# Shaping a minibinder against a cyanobacterial transketolase

The target is a cyanobacterial sequence annotated as transketolase, possibly just one domain of it: MFQPKNLSNYIQWLLLSVLATGAIATEAIAHKVEISGDVGGTIHLEPNDNPQAGKATLAWIALTRKGGQTIPLQQCNCQLAVYAEPRQKNAAPLLQPSLKAVTAEKYQGIPGAEIIFPKPGAYQVELKGTPKAGANFKPFQLNFDVTVAATAR

The starting design is an 82-residue minibinder: QSPEELTEEEAEALFRRVKRVREKYRKNPAYRDKLDLLYFYAKGDVEELRAGKPSESADFARYALKQLAEIERREREKAAQQ

Predicted complex (target, then binder):
């Protein structure tokens, strides 16, 4: 009934998949990159991009324009919201943490917030923003998928 | 303004170049976030130009080419110091 016409190609795909799988194992990636119009962001979650339920996590977003210029919080009418996944249509946010300016790595004054995720599981962290007077970027919405681990204790 | 946009062919060529450099260094944390941003913006420009929705694609192309050249310059310098 099913006749594999080209077993050699199947084996070649398996070998490529094995090599790619080995490479993928290093992608325990807490770094998520998203874009919205001419704005891009990379979310970071301290410590070690491995947030744990019930523990304070500093989230910060390396927010940039398409041309690479940093967008500081002071140029943004920004709001942060946290949703549990799966996200229901029109669901209210689980959390709306206050944003503060954070300096991290080479970025000065970027949006950050302390988040305490209540349970292990999947979340969506949403940063919405519009430019303040004089800022040069389009309104944006960045949605980052975040997996939160159980705390040992 | 038309001079601020790439042709579709130029945007596709830029996207192919960004993809090659990103694949080469995708596991290097020094470059990964930057290359991911370049990748998504270059892909977006191809999609927008195909849809007839021009964006700041020429300005982005100049920025992207500068960033790719800087990465390759750094890697040549590292190799020369061995």
């Amino acid at each position: 009934m099913f006749q594999p016409k080209n077993l050699s190609n199947y084996i070649q795909w398996l070998l490529l998949s094995v090599l790619a799988t080995g490479a993928i194992a290093t992608e325990a990636i807490a770094h998520k990159v998203e874009i919205s119009g001419d704005v891009g962001g990379t979310i970071h979650l301290e410590p070690n991009d491995n947030p744990q339920a019930g523990k304070a996590t500093l989230a910060w977003i390396a927010l940039t324009r398409k041309g690479g210029q940093t967008i500081p919080l002071q140029q943004c009418n920004c709001q942060l919201a946290v949703y549990a996944e799966p996200r229901q249509k029109n669901a209210a946010p689980l959390l709306q943490p206050s944003l503060k300016a954070v300096t991290a790595e080479k970025y000065q004054g970027i949006p950050g917030a302390e988040i305490i995720f209540p349970k292990p599981g999947a979340y969506q962290v949403e940063l919405k923003g519009t430019p303040k007077a004089g800022a040069n970027f389009k309104p944006f919405q960045l949605n980052f998928d975040v997996t939160v681990a159980a705390t040992a204790r | 303004q038309s001079p601020e946009e790439l042709t579709e062919e130029e945007a596709e060529a830029l996207f192919r170049r960004v993809k090659r450099v990103r694949e080469k260094y995708r596991k290097n944390p020094a470059y990964r976030d930057k290359l991911d941003l370049l990748y998504f913006y270059a892909k977006g420009d191809v999609e927008e130009l195909r849809a007839g929705k021009p964006s700041e694609s020429a300005d982005f192309a100049r920025y992207a080419l500068k960033q790719l050249a800087e990465i390759e310059r750094r890697e040549r310098e590292k190799a020369a110091q061995q």

The site on the target combines strand residues, including Val33, Ile35, Gly40 and Thr42, with loops carrying Asp38 and the Lys66-Gly67-Gly68 stretch. The binder faces it mainly with its second and third helices.

All structures and binding outcomes here are computed from modelled interfaces, not measured. Each trial alters the working design, meaning the best so far, and is compared with it.

## The Lys66 loop and the binder's flanks

In trial 1, Tyr63Gly severely compromises predicted affinity. The binder's Tyr63, on helix 3, rests against target Gly67 and Gly68, and with glycine there is no reliable docking. Glycines leave their backbone exposed, so the ring probably supplies a flat cover for this loop.

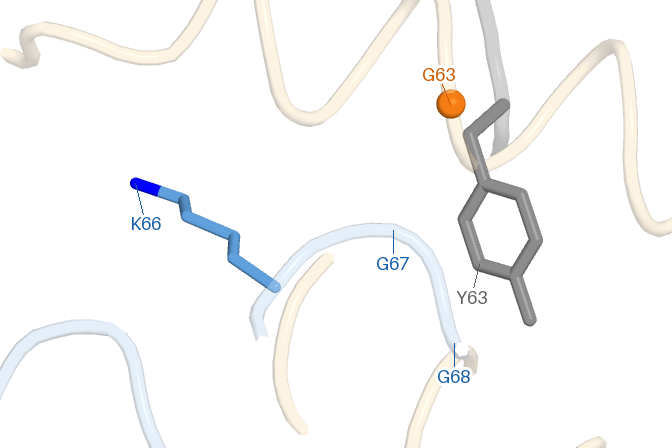
Tyr63Gly beside target Lys66, Gly67 and Gly68, with the old side chain in gray, the new residue in orange and the target in blue. Throughout, dashed lines are the polar contacts of just the one model drawn; some don't hold up in repeat predictions, and the text doesn't count them.

With Lys34Glu + Asp45Thr in trial 2, modelled binding deteriorates sharply. On helix 2, Lys34 sits near the like-charged target Lys106, while Asp45 forms a salt bridge with target Lys66. The variant finds no convincing position. Losing the bridge is a plausible cause, though the pair cannot be separated here.

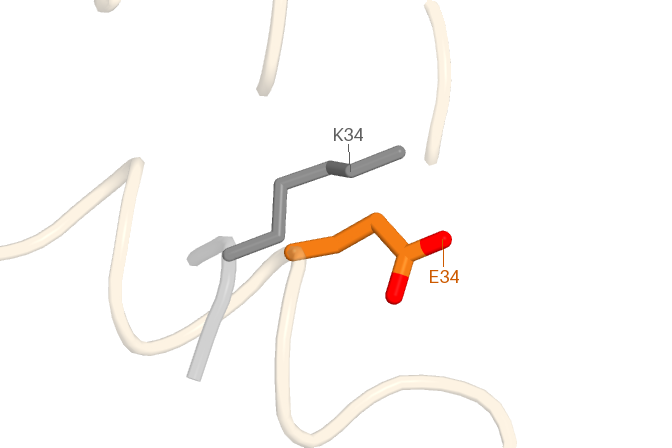
Lys34Glu, with no target residue near enough to draw.

Trial 3 compares Ala61Lys with the working design, and predicted binding is stronger. Neither residue at this helix 3 position steadily touches the target, and the binder's Glu56 even loses its salt bridge to target Arg65. The contacts do not explain the gain. Lys61 is carried forward.

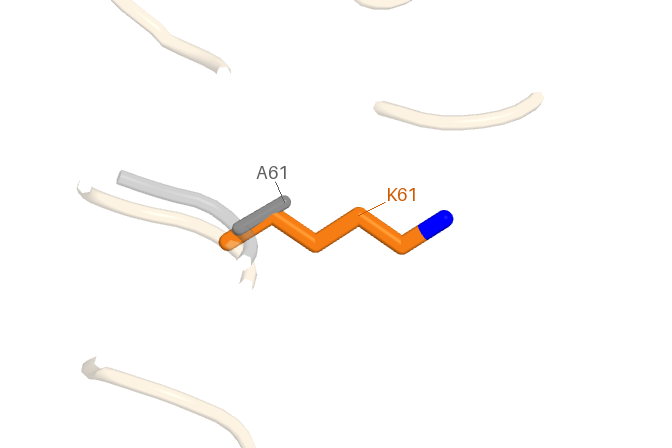
Ala61Lys, with no target residue within drawing range.

## Helix 2 and the strand face

In trial 4, Tyr41Phe + Leu68Ile is predicted to hinder binding greatly. The binder's Tyr41, on helix 2, nestles against target Ile35, Asp38 and Lys66 and hydrogen-bonds to the backbone of target Val39 and Gly40. Leu68, on helix 3, has no lasting contact. The variant cannot be placed reliably, perhaps because phenylalanine lacks the hydroxyl, although isoleucine could also disturb the helix.

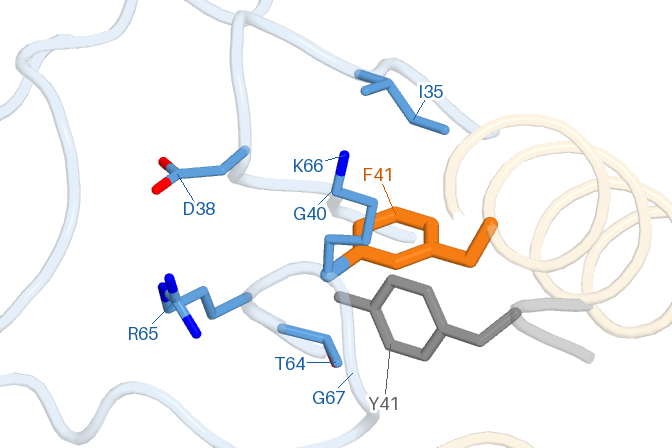
Tyr41Phe among target Ile35, Asp38, Gly40 and Lys66.

Trial 5 sets Asp33Glu + Asp45Ala against the working design, and its computed binding is far inferior. The binder's Asp33, on helix 2, lies against target Lys32, Val33 and Thr42. Glutamate keeps the charge but lengthens the side chain, while alanine at 45 cannot pair with target Lys66. Either could account for the lack of a settled complex.

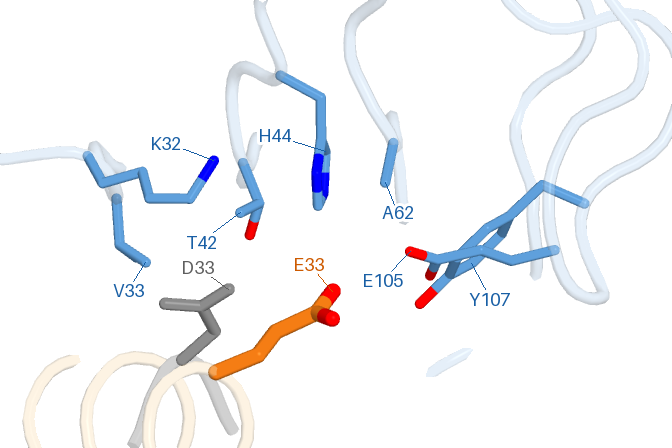
Asp33Glu laid onto the earlier pose, near target Lys32, Val33 and Thr42.

For Tyr41Phe + Tyr63Phe in trial 6, predicted affinity drops steeply. Both rings remain, but the hydroxyls go, and no trustworthy docking emerges. Of the two binder tyrosines, only Tyr41 has hydrogen bonds to the target in the model, making it the likelier source of the loss.

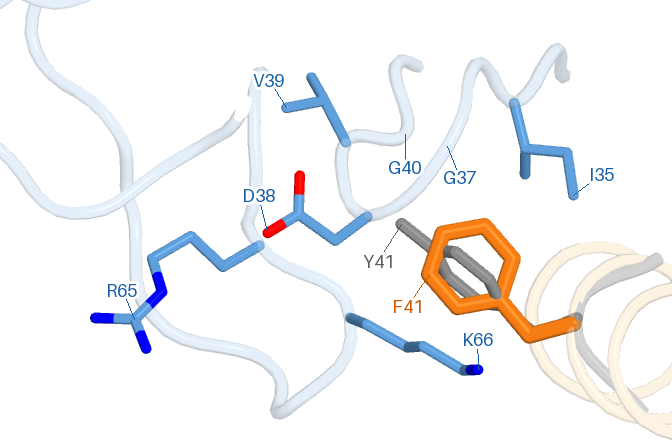
Tyr41Phe overlaid on the earlier pose, near target Ile35, Val39, Gly40 and Lys66.

With Asp33Lys + Tyr63Leu in trial 7, modelled binding falls far below the working design's. Lysine brings a positive charge toward target Lys32, and leucine replaces the flat ring over target Gly67 and Gly68 with a branched chain. Both could contribute, and the binder's placement is left uncertain.

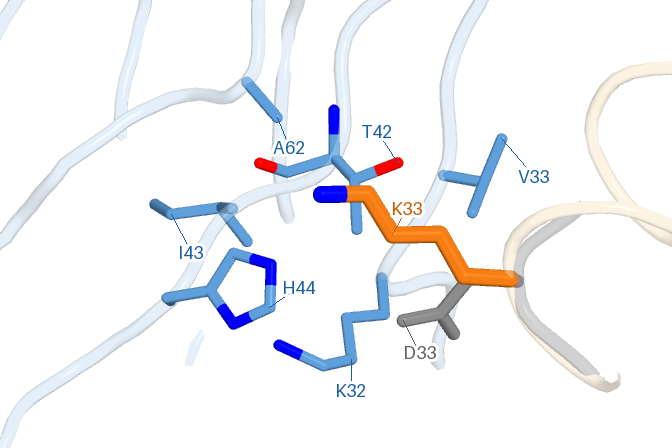
Asp33Lys superimposed on the earlier pose, beside target Lys32, Val33 and Thr42.

Trial 8 tests Leu37Lys, and predicted binding is much weaker. The binder's Leu37, on helix 2, presses on target Val33 and Gly40. Lysine keeps the Val33 contact, touches target Gly41 and hydrogen-bonds to the backbone of target Ala62, but the binder's Phe40 loses hold of target Ile35. The new bond apparently cannot repay the cost of putting a charge in a nonpolar patch.

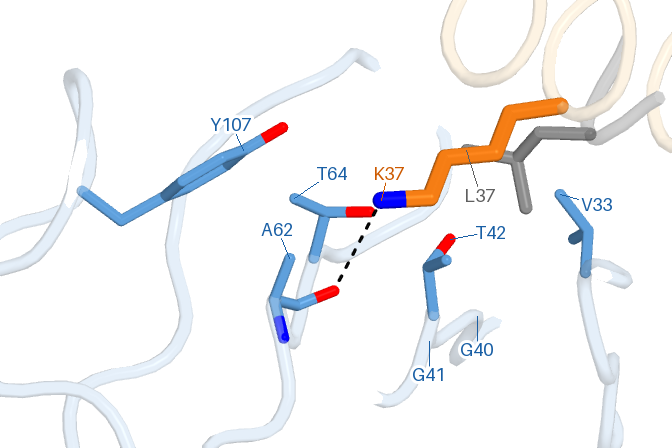
Leu37Lys near target Val33, Gly40, Gly41 and Ala62.

## Around the target's glycines

In trial 9, Tyr63Ser is expected to hinder binding. Serine trades the ring's packing on target Gly67 and Gly68 for a hydrogen bond to the Gly67 backbone. The loss is milder than with glycine, suggesting that a polar contact partly substitutes for covering the loop.

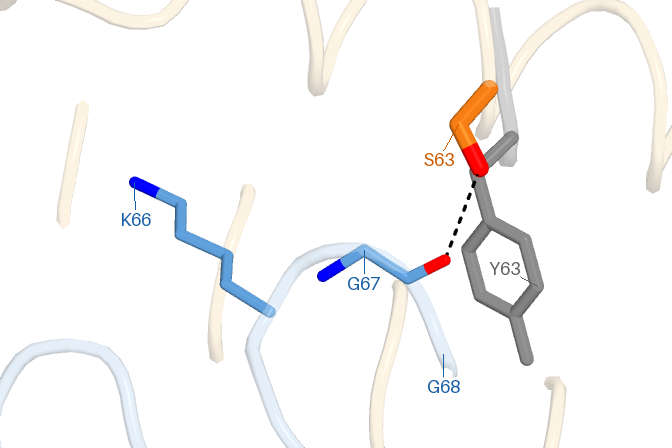
Tyr63Ser beside target Lys66, Gly67 and Gly68.

Trial 10 sets Tyr41His against the working design, and its modelled binding is markedly inferior. No dependable complex forms in the model, and this time position 41 alone is responsible. Histidine is aromatic and can hydrogen-bond, but it is shorter and probably cannot both fill the space by target Ile35 and reach the backbone of target Val39 and Gly40.

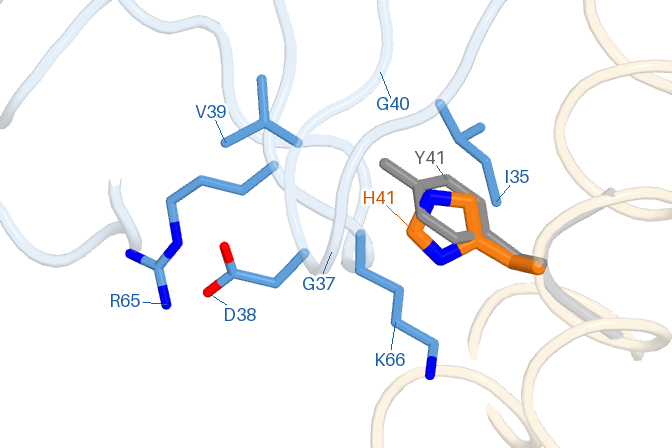
Tyr41His laid onto the earlier pose, among target Ile35, Asp38, Val39 and Gly40.

In trial 11, Leu37Gln badly compromises predicted affinity. Leucine's contacts with target Val33 and Gly40 give way to an unresolved docking. Since neutral glutamine fares poorly just as lysine does, the problem seems to be polarity or the loss of leucine's branched shape, beyond charge alone.

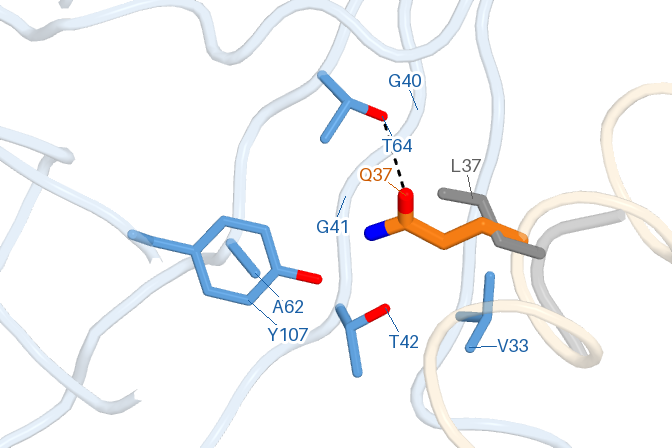
Leu37Gln near target Val33, Gly40 and Thr42.

With Tyr41Phe + Glu56Asp in trial 12, computed binding deteriorates heavily, and the binder has no clear position. Its loop residue Glu56 only grazes target Lys66, and shortening it looks a modest change. Three different pairs containing Tyr41Phe have now lost badly, which implicates the hydroxyl without isolating it.

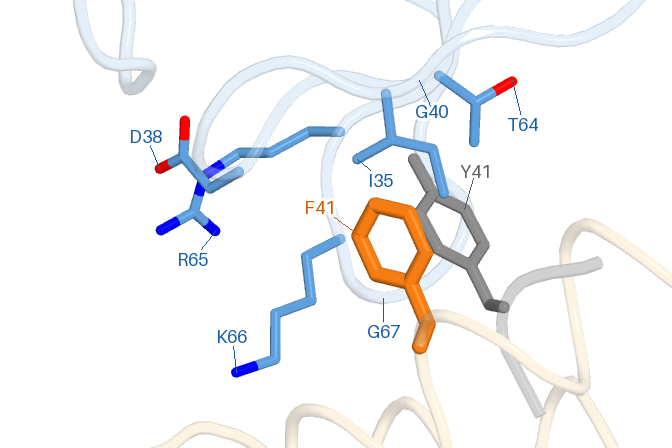
Tyr41Phe surrounded by target Ile35, Asp38, Gly40 and Lys66.

## The rim and the Val33 strand

Trial 13 tests Lys34Glu + Glu56Lys, and predicted binding is stronger. The binder's Lys34 no longer crowds target Lys106 with a like charge, and position 56 gives up its faint touch on target Lys66. Neither new residue makes a steady contact, so relief of repulsion may help, but neither can claim the credit alone. Both join the working design. In hindsight, Asp45Thr is the likelier cause of the loss in trial 2.

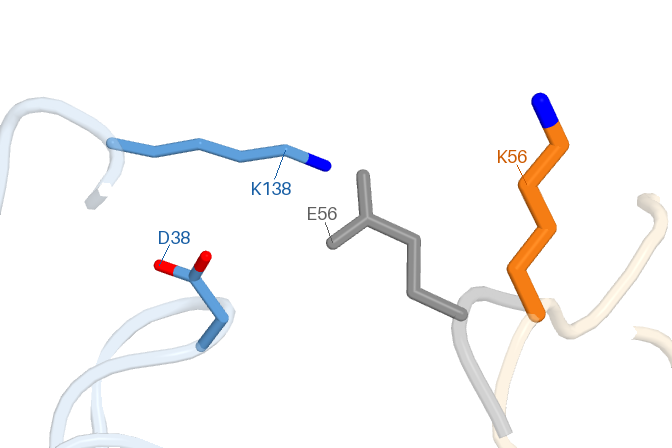
Glu56Lys with target Asp38 and Lys138.

In trial 14, Phe40Leu + Lys43Arg is predicted to help binding. On helix 2, Phe40 touches only target Ile35 in the working design, whereas leucine meets target Val33, Glu34 and Ile35. Position 43 stays clear of the target with either residue. A closer fit of leucine along the strand is the natural inference, though it is never tested alone. Both substitutions are kept.

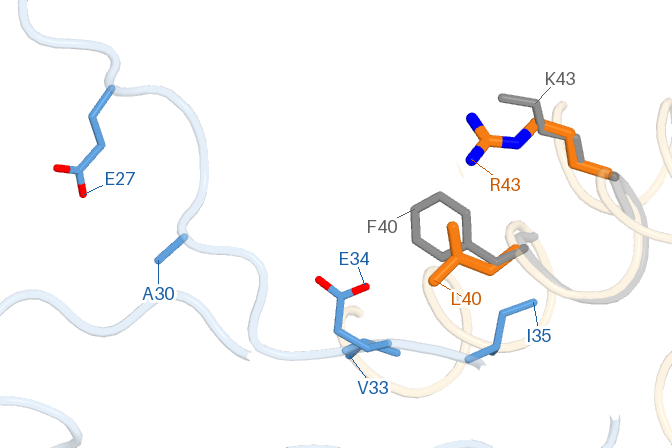
Phe40Leu + Lys43Arg near target Glu27, Val33, Glu34 and Ile35.

## The residues flanking target Lys66

Trial 15 sets Phe60Arg against the working design, and its expected binding is far inferior. The binder's Phe60, on helix 3, leans on target Lys66, and with arginine the docking becomes unreliable. An aromatic ring suits lysine's hydrocarbon stem and positive tip, whereas arginine probably repels it.

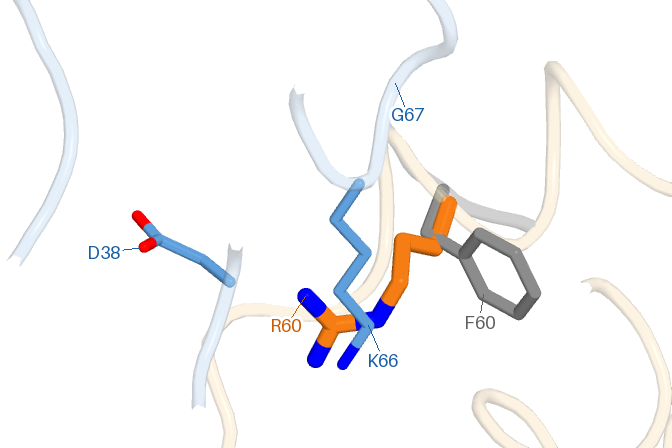
Phe60Arg overlaid on the earlier pose, beside target Asp38, Lys66 and Gly67.

For Tyr41Asp + Asp45Ala in trial 16, predicted affinity is greatly reduced. The pair removes the ring that meets target Ile35, Asp38, Val39 and Lys66, along with the acid that bridges to Lys66. It also puts a negative charge near target Asp38. No credible complex results, and the blame cannot be divided.

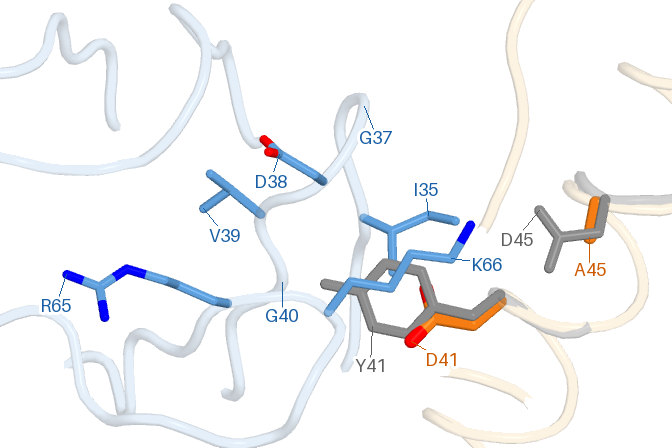
Tyr41Asp + Asp45Ala laid onto the earlier pose, near target Ile35, Asp38 and Lys66.

With Asp36Ala + Tyr41Met in trial 17, modelled binding worsens sharply. Alanine trims the helix 2 side chain that touches target Val33, and methionine offers bulk without tyrosine's ring or hydroxyl. The variant has no well-defined placement, consistent with the other Tyr41 replacements, although Asp36Ala may contribute.

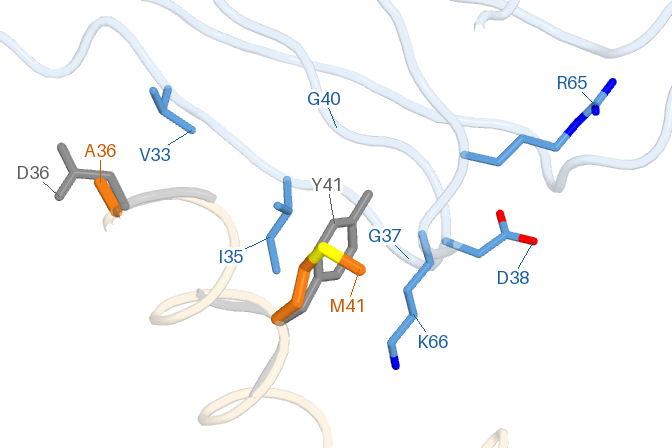
Asp36Ala + Tyr41Met superimposed on the earlier pose, near target Val33, Ile35, Gly40 and Lys66.

## The interface as a whole

The best design comes from trial 14 and carries Lys34Glu + Phe40Leu + Lys43Arg + Glu56Lys + Ala61Lys: QSPEELTEEEAEALFRRVKRVREKYRKNPAYRDELDLLYLYARGDVEELRAGKPSKSADFKRYALKQLAEIERREREKAAQQ

It is predicted to bind far better than the starting design, with a confidently modelled interface. In that model, the binder's Asp33 forms a salt bridge with target Lys32 and its Ser57 hydrogen-bonds to target Lys66. A like-charge pairing is also present, between binder Arg32 and target Lys32.

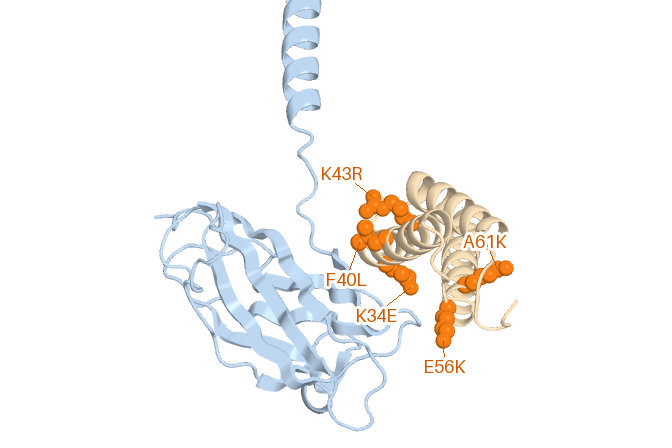
The final complex, with the target in pale blue, the binder in pale orange and the side chains that differ from the start as orange spheres.

The predictions favor tyrosine at binder position 41, where it combines packing with hydrogen bonds to the backbone of target Val39 and Gly40. Along the target's Val33 to Ile35 strand they favor nonpolar side chains, with leucine at 37 and probably at 40. The target's loop is best served by Phe60 against Lys66 and Tyr63 over Gly67 and Gly68. Short acids at binder positions 33 and 45 appear to suit the target's lysines, though these and Asp36 are only ever changed in pairs.

The models argue against polar residues at binder position 37, a positive charge at 60, small residues at 63 and every replacement tried at 41. The more promising room for change lies at the binder's periphery, where easing repulsion may help and the main contacts can stay intact.